Edits to a minibinder against an actinomycete N-acetyltransferase

The target was an N-acetyltransferase from Actinomycetes.

Target sequence: MSAAAAPAPPPVVLAPMTDGHAEAVLEIYRLGIATGDATFETAPPSWDRFTATRLPEHRWVALDPDRGTVLGWVACGAVSDRCVYAGVVEHSVYVHPDARGRGVGRLLLRRLIDSTERAGIWTIQSGIFPENVASLALHRSCGFRTVGVRERLGRHHDRWRDVVLLERRSPTIA

Starting binder, the first parent sequence: MSEEQIREFEEIVRDFEKYLAFALRLYEEEKANGEPNPEEDFRENLEGIFESFEERVREFLRQ

Computed backbone of the complex, before any changes:
Amino acid sequence: MSAAAAPAPPPVVLAPMTDGHAEAVLEIYRLGIATGDATFETAPPSWDRFTATRLPEHRWVALDPDRGTVLGWVACGAVSDRCVYAGVVEHSVYVHPDARGRGVGRLLLRRLIDSTERAGIWTIQSGIFPENVASLALHRSCGFRTVGVRERLGRHHDRWRDVVLLERRSPTIA
Amino acid sequence: MSEEQIREFEEIVRDFEKYLAFALRLYEEEKANGEPNPEEDFRENLEGIFESFEERVREFLRQ
């Protein structure tokens, strides 16, 4: 009569990102770019460029243990060449559209926070388009604060876009 | 329990075993690759797998 409740999705399992994940990572990136509200980028980079600009110890994937498929990813890179900012990174987190609503983004962001804190990285920054309300909410729920709005910071598809700057300062690294 | 309920419970157990094995393989890969915190990563994954298993068993018992 009434439809049986859908079975609970399998747990999300996290792992370090490897070259074997490349195709899935770049496809999820492409899907995020296609939304128009995730990034200034208009196409994903090559895998070589992706890995060249992102810290190798702080790249994670979320996996579905039933199928072994990648559900999302997180990575970060340095914000500056200046050594005084060595502990400051900017990050990106992307979730496959079919994996929305399973807490994947929160798990990935929490893993990045733990990973970077253990390594002595004291600040994580993110620039988020104000139209990306879900990402803003996710970041705030993980202890990021809004620093401010950077007005008309760049051109994207023939229009100027504001960028909300968020950051999380580690409470444990003095 | 009906035969269908027994089969459902058996699947819950088989999935749990499969997920534990998956997490263990990831741990072994992390160790082999020299990742800095393989034991902590494994613990965090196990916590999620156990939580999922507990939820599925509780739902099963509510039927």

All structures and effects on binding were computed from predicted complexes, and none was measured.

1. E30P and E35P replaced glutamates, in the first helix and the following loop, that both touched target Pro16. Predicted binding was weaker than for the parent sequence. Pro35 kept that contact and reached target Trp60, but Pro30 lost hold of the target. Proline lacks a backbone amide hydrogen and may have disturbed the helix.

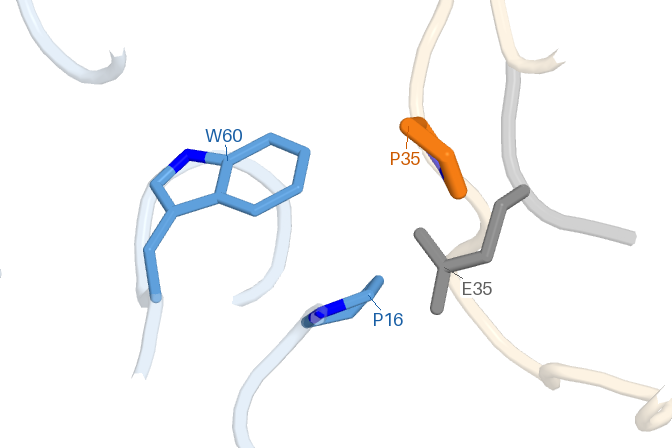
E35P beside target Pro16 and Trp60, with the old side chain gray, the new one orange and target residues blue. Each close-up shows one of several predicted models, with close polar atoms joined by dashes; some don't hold up in repeat predictions, and the text doesn't count them.

2. D15L, L26S and I49V altered an aspartate near the like-charged target Asp66, a leucine against target Val13, Ala15 and Leu63, and an isoleucine against target Pro11 and Val13. The computed verdict was destabilizing for binding. Leu15 grazed Asp66, Ser26 touched Ala15 and hydrogen-bonded to the backbone of target Leu14, and Val49 retained only Pro11. Lost nonpolar contact may have outweighed the polar gains.

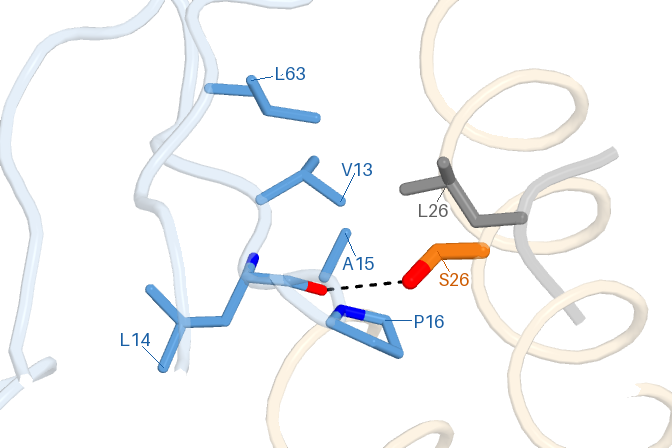
L26S with target Val13, Leu14, Ala15, Pro16 and Leu63.

3. F22Y added a hydroxyl to a ring lying against target Val13, Leu63, Pro65 and Gly68, while E44Y removed salt bridges to target Arg111 and Arg118. This variant was a weaker predicted binder than its parent. Tyr22 lost Gly68, and Tyr44 merely rested against Arg111. Either the altered ring fit or the missing charge could have been responsible.

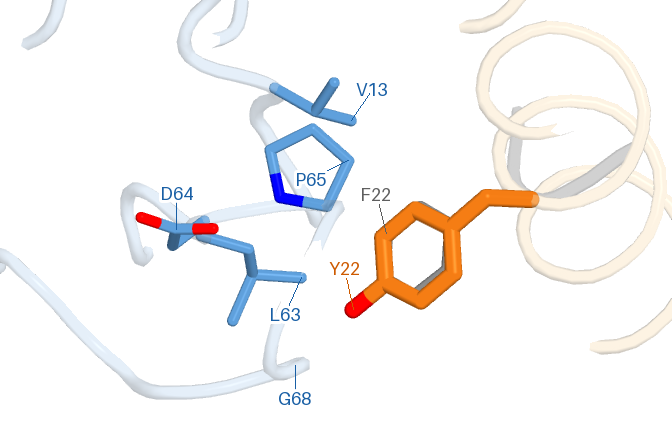
F22Y with target Val13, Leu63, Asp64, Pro65 and Gly68.

4. Y19M, D41N and E44L came together. Binder Tyr19 had touched target Pro10, Pro11 and Pro65 and hydrogen-bonded to Asp66, while binder Asp41 and Glu44 had both paired with target Arg111. The edits worsened modelled binding greatly. The binder could not be placed reliably, perhaps because both helices lost anchoring groups at once.

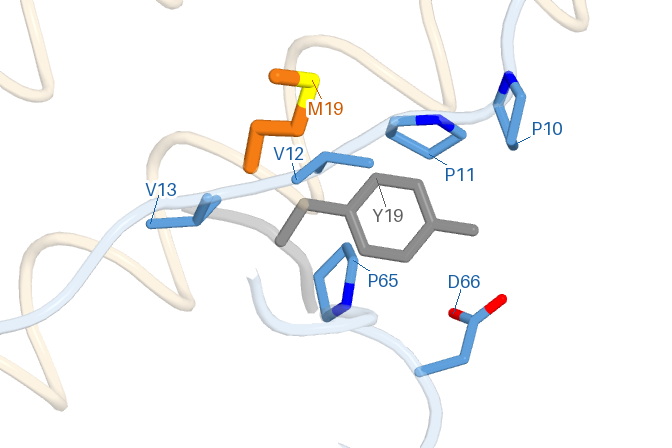
Y19M with target Pro10, Pro11, Val12, Val13, Pro65 and Asp66.

5. E40A, D41F and R62A replaced a glutamate paired with target Arg118, the aspartate against target Trp60 and Arg111, and an arginine outside the interface. The binder was predicted to hold the target far less firmly. Neither alanine made steady contact, and Phe41 lay against Trp60 and target Pro16, which probably compensated poorly for the lost links to the arginines.

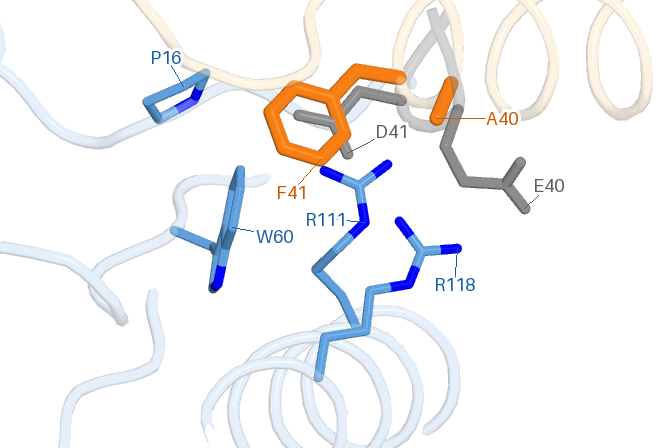
D41F and E40A with target Pro16, Trp60, Arg111 and Arg118.

6. E30M, E40K and S52Y changed residues touching target Pro16, Arg118 and Pro11, respectively. In the predictions this was a major setback. Met30 added target Ala15, and Tyr52 extended along the target from Ala8 to Pro11. Lys40 paired with target Asp114 but brought positive charge close to Arg118, a plausible source of the penalty.

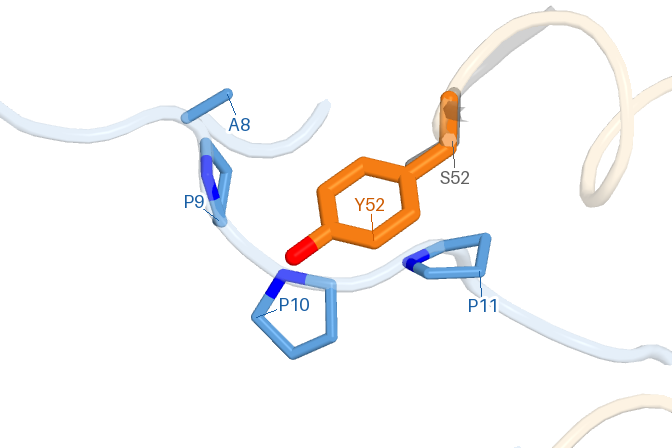
S52Y with target Ala8, Pro9, Pro10 and Pro11.

7. E11Q, F22V and E30M altered a glutamate without target contacts, the phenylalanine against target Val13 and Leu63, and the glutamate against target Pro16. Predicted binding strength fell far below that of the parent sequence. Gln11 stayed clear and Met30 kept Pro16, but Val22 reached only target Pro65. Valine was probably too small to cover this nonpolar patch.

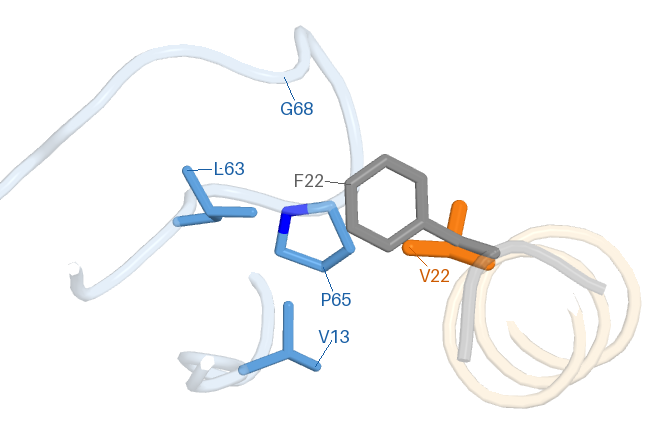
F22V with target Val13, Leu63, Pro65 and Gly68.

8. F22S and E30M placed a small polar residue at the same patch, again with methionine in the position facing target Pro16. The pair was computed to be strongly destabilizing for binding. No dependable binding arrangement emerged. The result fitted a need for a large nonpolar residue at 22, although a cost from Met30 could not be excluded.

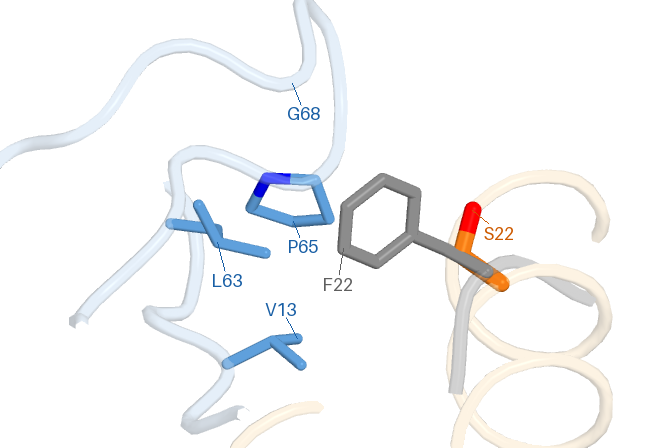
F22S with target Val13, Leu63, Pro65 and Gly68.

9. F22Y and E40D modified that ring and shortened the acid paired with target Arg118. The variant was expected to be a weaker binder than its parent. Tyr22 again lost target Gly68, and Asp40 only brushed Arg118. Similar chemistry apparently did not suffice when the shape or reach changed.

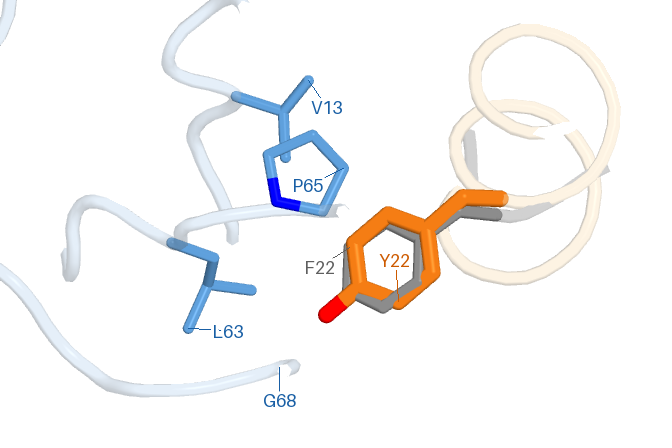
F22Y with target Val13, Leu63, Pro65 and Gly68.

10. D15N, E30D and D41S changed the acids beside target Asp66, Pro16 and Arg111, respectively. Together they worsened predicted binding. Asn15 removed a like-charge pairing and Asp30 kept Pro16, but Ser41 scarcely reached Arg111 or target Trp60. Serine's short reach was the likeliest cause.

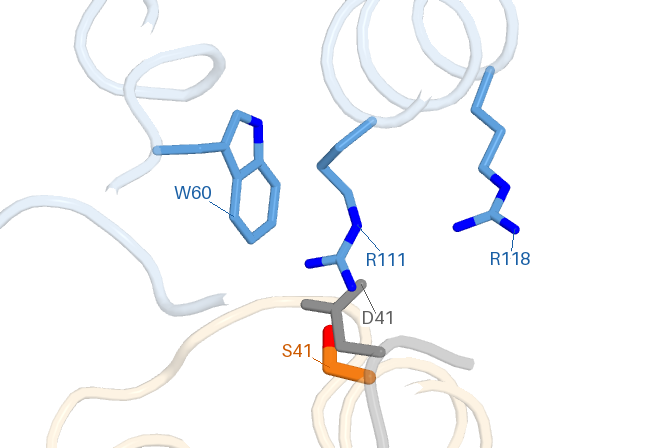
D41S with target Trp60, Arg111 and Arg118.

11. I6R and L20V replaced first-helix residues that had no lasting contact with the target. In the model, the binder held the target more firmly, and this variant became the parent sequence. Neither new residue touched the target steadily, so the contacts did not explain the gain.

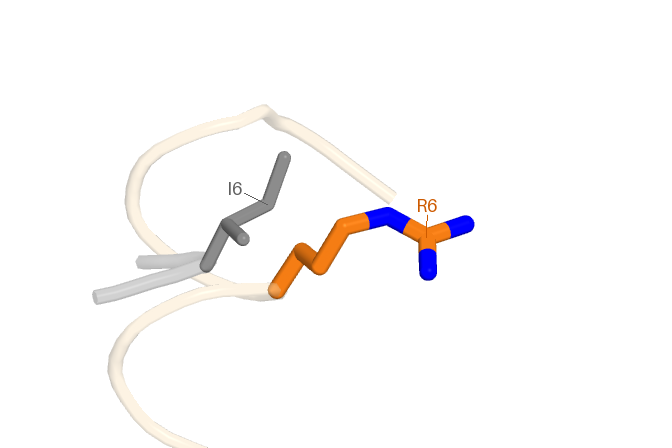
I6R, with no target residue near enough to be drawn.

12. Y19F, E35N and N45D removed the hydroxyl bonded to target Asp66, changed the loop residue against target Pro16, and replaced an asparagine that touched target Val13 and hydrogen-bonded to the Leu14 backbone. The predicted result was a severe setback. The binder's position became uncertain. Phenylalanine and aspartate lack the side-chain hydrogen-bond donors of the residues they replaced, which may have mattered.

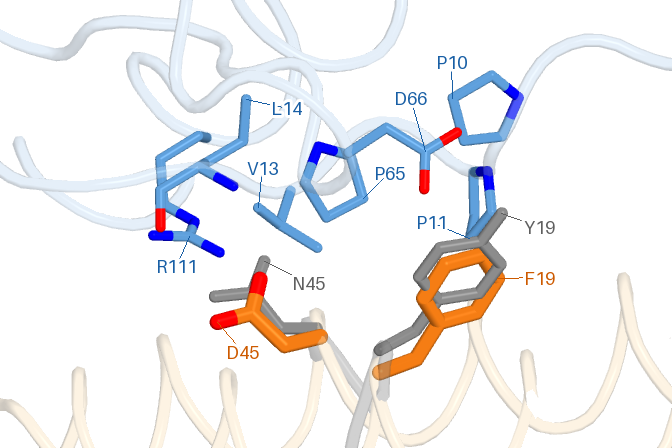
Y19F and N45D, overlaid on the parent's pose, with target Pro10, Pro11, Val13, Leu14, Pro65, Asp66 and Arg111.

13. K18R and N37G changed a lysine paired with target Asp66 and a loop asparagine that grazed target Arg118. Modelled binding appeared weaker than for the parent sequence. Arg18 preserved the salt bridge and Gly37 made no steady contact, while binder Glu44 lost Arg118 and binder Asn45 gained a hydrogen bond to target Arg111. Glycine may have loosened the loop, but the contacts offered no clear explanation.

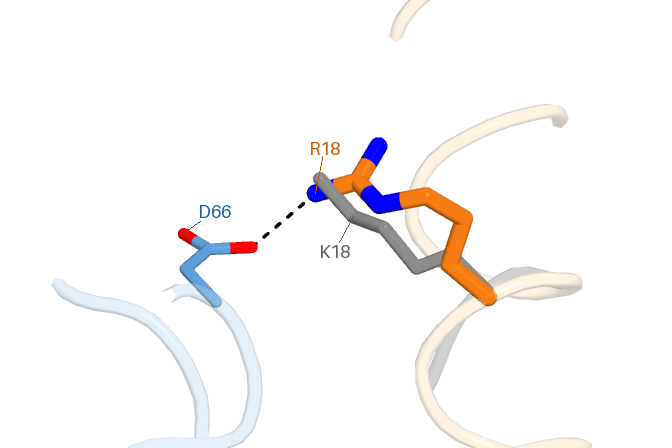
K18R with target Asp66.

14. E29Y and D41H replaced a glutamate that did not engage the target and the aspartate against target Trp60 and Arg111. The computed verdict was roughly neutral for binding, and the parent was retained. Tyr29 reached target Pro16, while His41 touched Trp60 and Arg111 without a salt bridge. Binder Glu44 lost target Arg118, and binder Lys18 gained a hydrogen bond to the target Asp66 backbone. Gains and losses may have balanced.

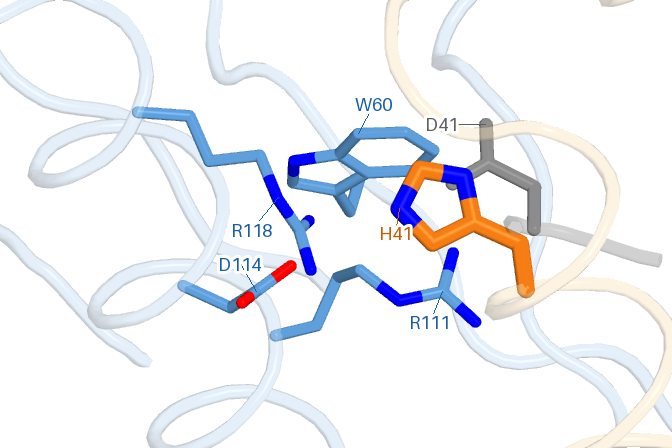
D41H with target Trp60, Arg111, Asp114 and Arg118.

15. E29Y and S52Y introduced tyrosines at the previously unengaged position 29 and in place of the serine touching target Pro11. This variant was a weaker predicted binder than its parent. Tyr29 met target Thr18 and Tyr52 covered target Ala8 to Pro11, but binder Tyr19 lost target Pro10 and binder Leu26 lost target Leu63. The added rings may have shifted the first helix from its seat.

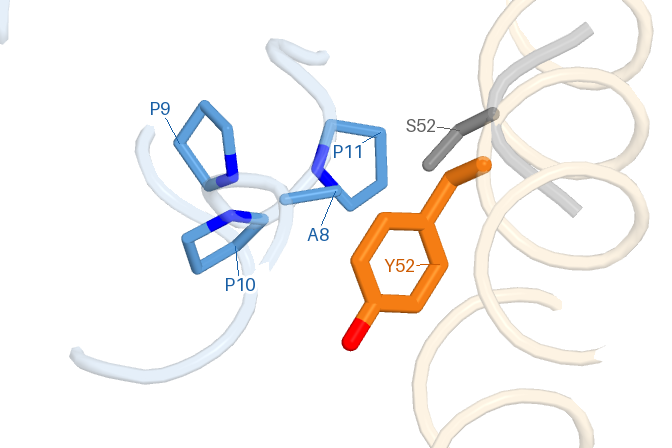
S52Y with target Ala8, Pro9, Pro10 and Pro11.

16. L26V, E29Y and S52Y combined the same tyrosines with a shortening of the leucine against target Ala15 and Leu63. The combination improved predicted binding and became the parent sequence. Val26 touched only Ala15, Tyr29 reached both target Pro16 and Thr18, and Tyr52 again covered target Ala8 to Pro11. Binder Asp41 gained a hydrogen bond from its backbone to target Arg111, although binder Ile49 lost target Val13. Only L26V distinguished this variant from the preceding one, suggesting that a smaller residue let the tyrosines be accommodated.

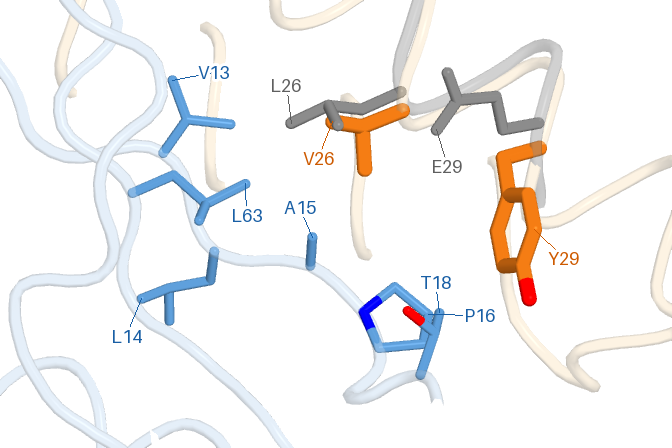
L26V and E29Y with target Val13, Leu14, Ala15, Pro16, Thr18 and Leu63.

Variant 16 was the best overall, carrying I6R, L20V, L26V, E29Y and S52Y. Its interface was modelled confidently, and its predicted binding was far better than that of the starting design.

Final sequence: MSEEQRREFEEIVRDFEKYVAFALRVYEYEKANGEPNPEEDFRENLEGIFEYFEERVREFLRQ

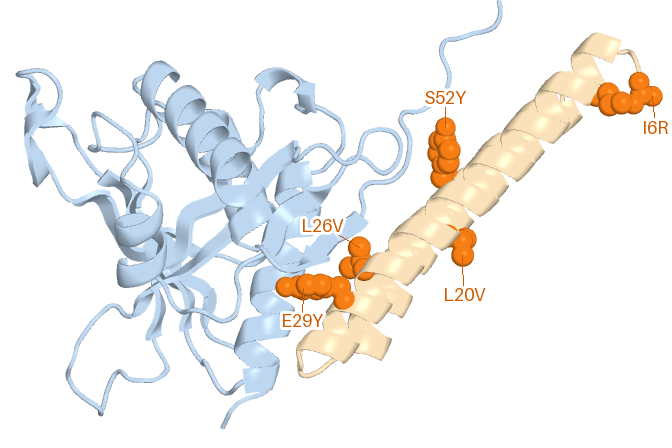
The final complex, with the target pale blue, the binder pale orange and side chains differing from the start as orange spheres.

The predictions favored a binder that covered the target's nonpolar surface with aromatic rings: Phe22 against target Val13, Leu63, Pro65 and Gly68, and Tyr19 against the target prolines, with a hydrogen bond to Asp66. Binder Tyr29 over target Pro16 and Thr18 and Tyr52 along target Ala8 to Pro11 were favored as a pair only with the compact Val26; valine was not tested alone. The favored polar arrangement kept binder Lys18 at target Asp66, Asn45 at the target Leu14 backbone, and Glu40, Asp41 and Glu44 facing target Arg111 and Arg118, although histidine at 41 was tolerated alongside Tyr29.

Because edits came in groups, individual penalties remained inferences. The predictions argued against small residues or tyrosine at binder position 22, a shortened or positive side chain at 40, uncharged replacements at 44, proline at 30, and removal of the hydrogen-bond donors at 19 and 45.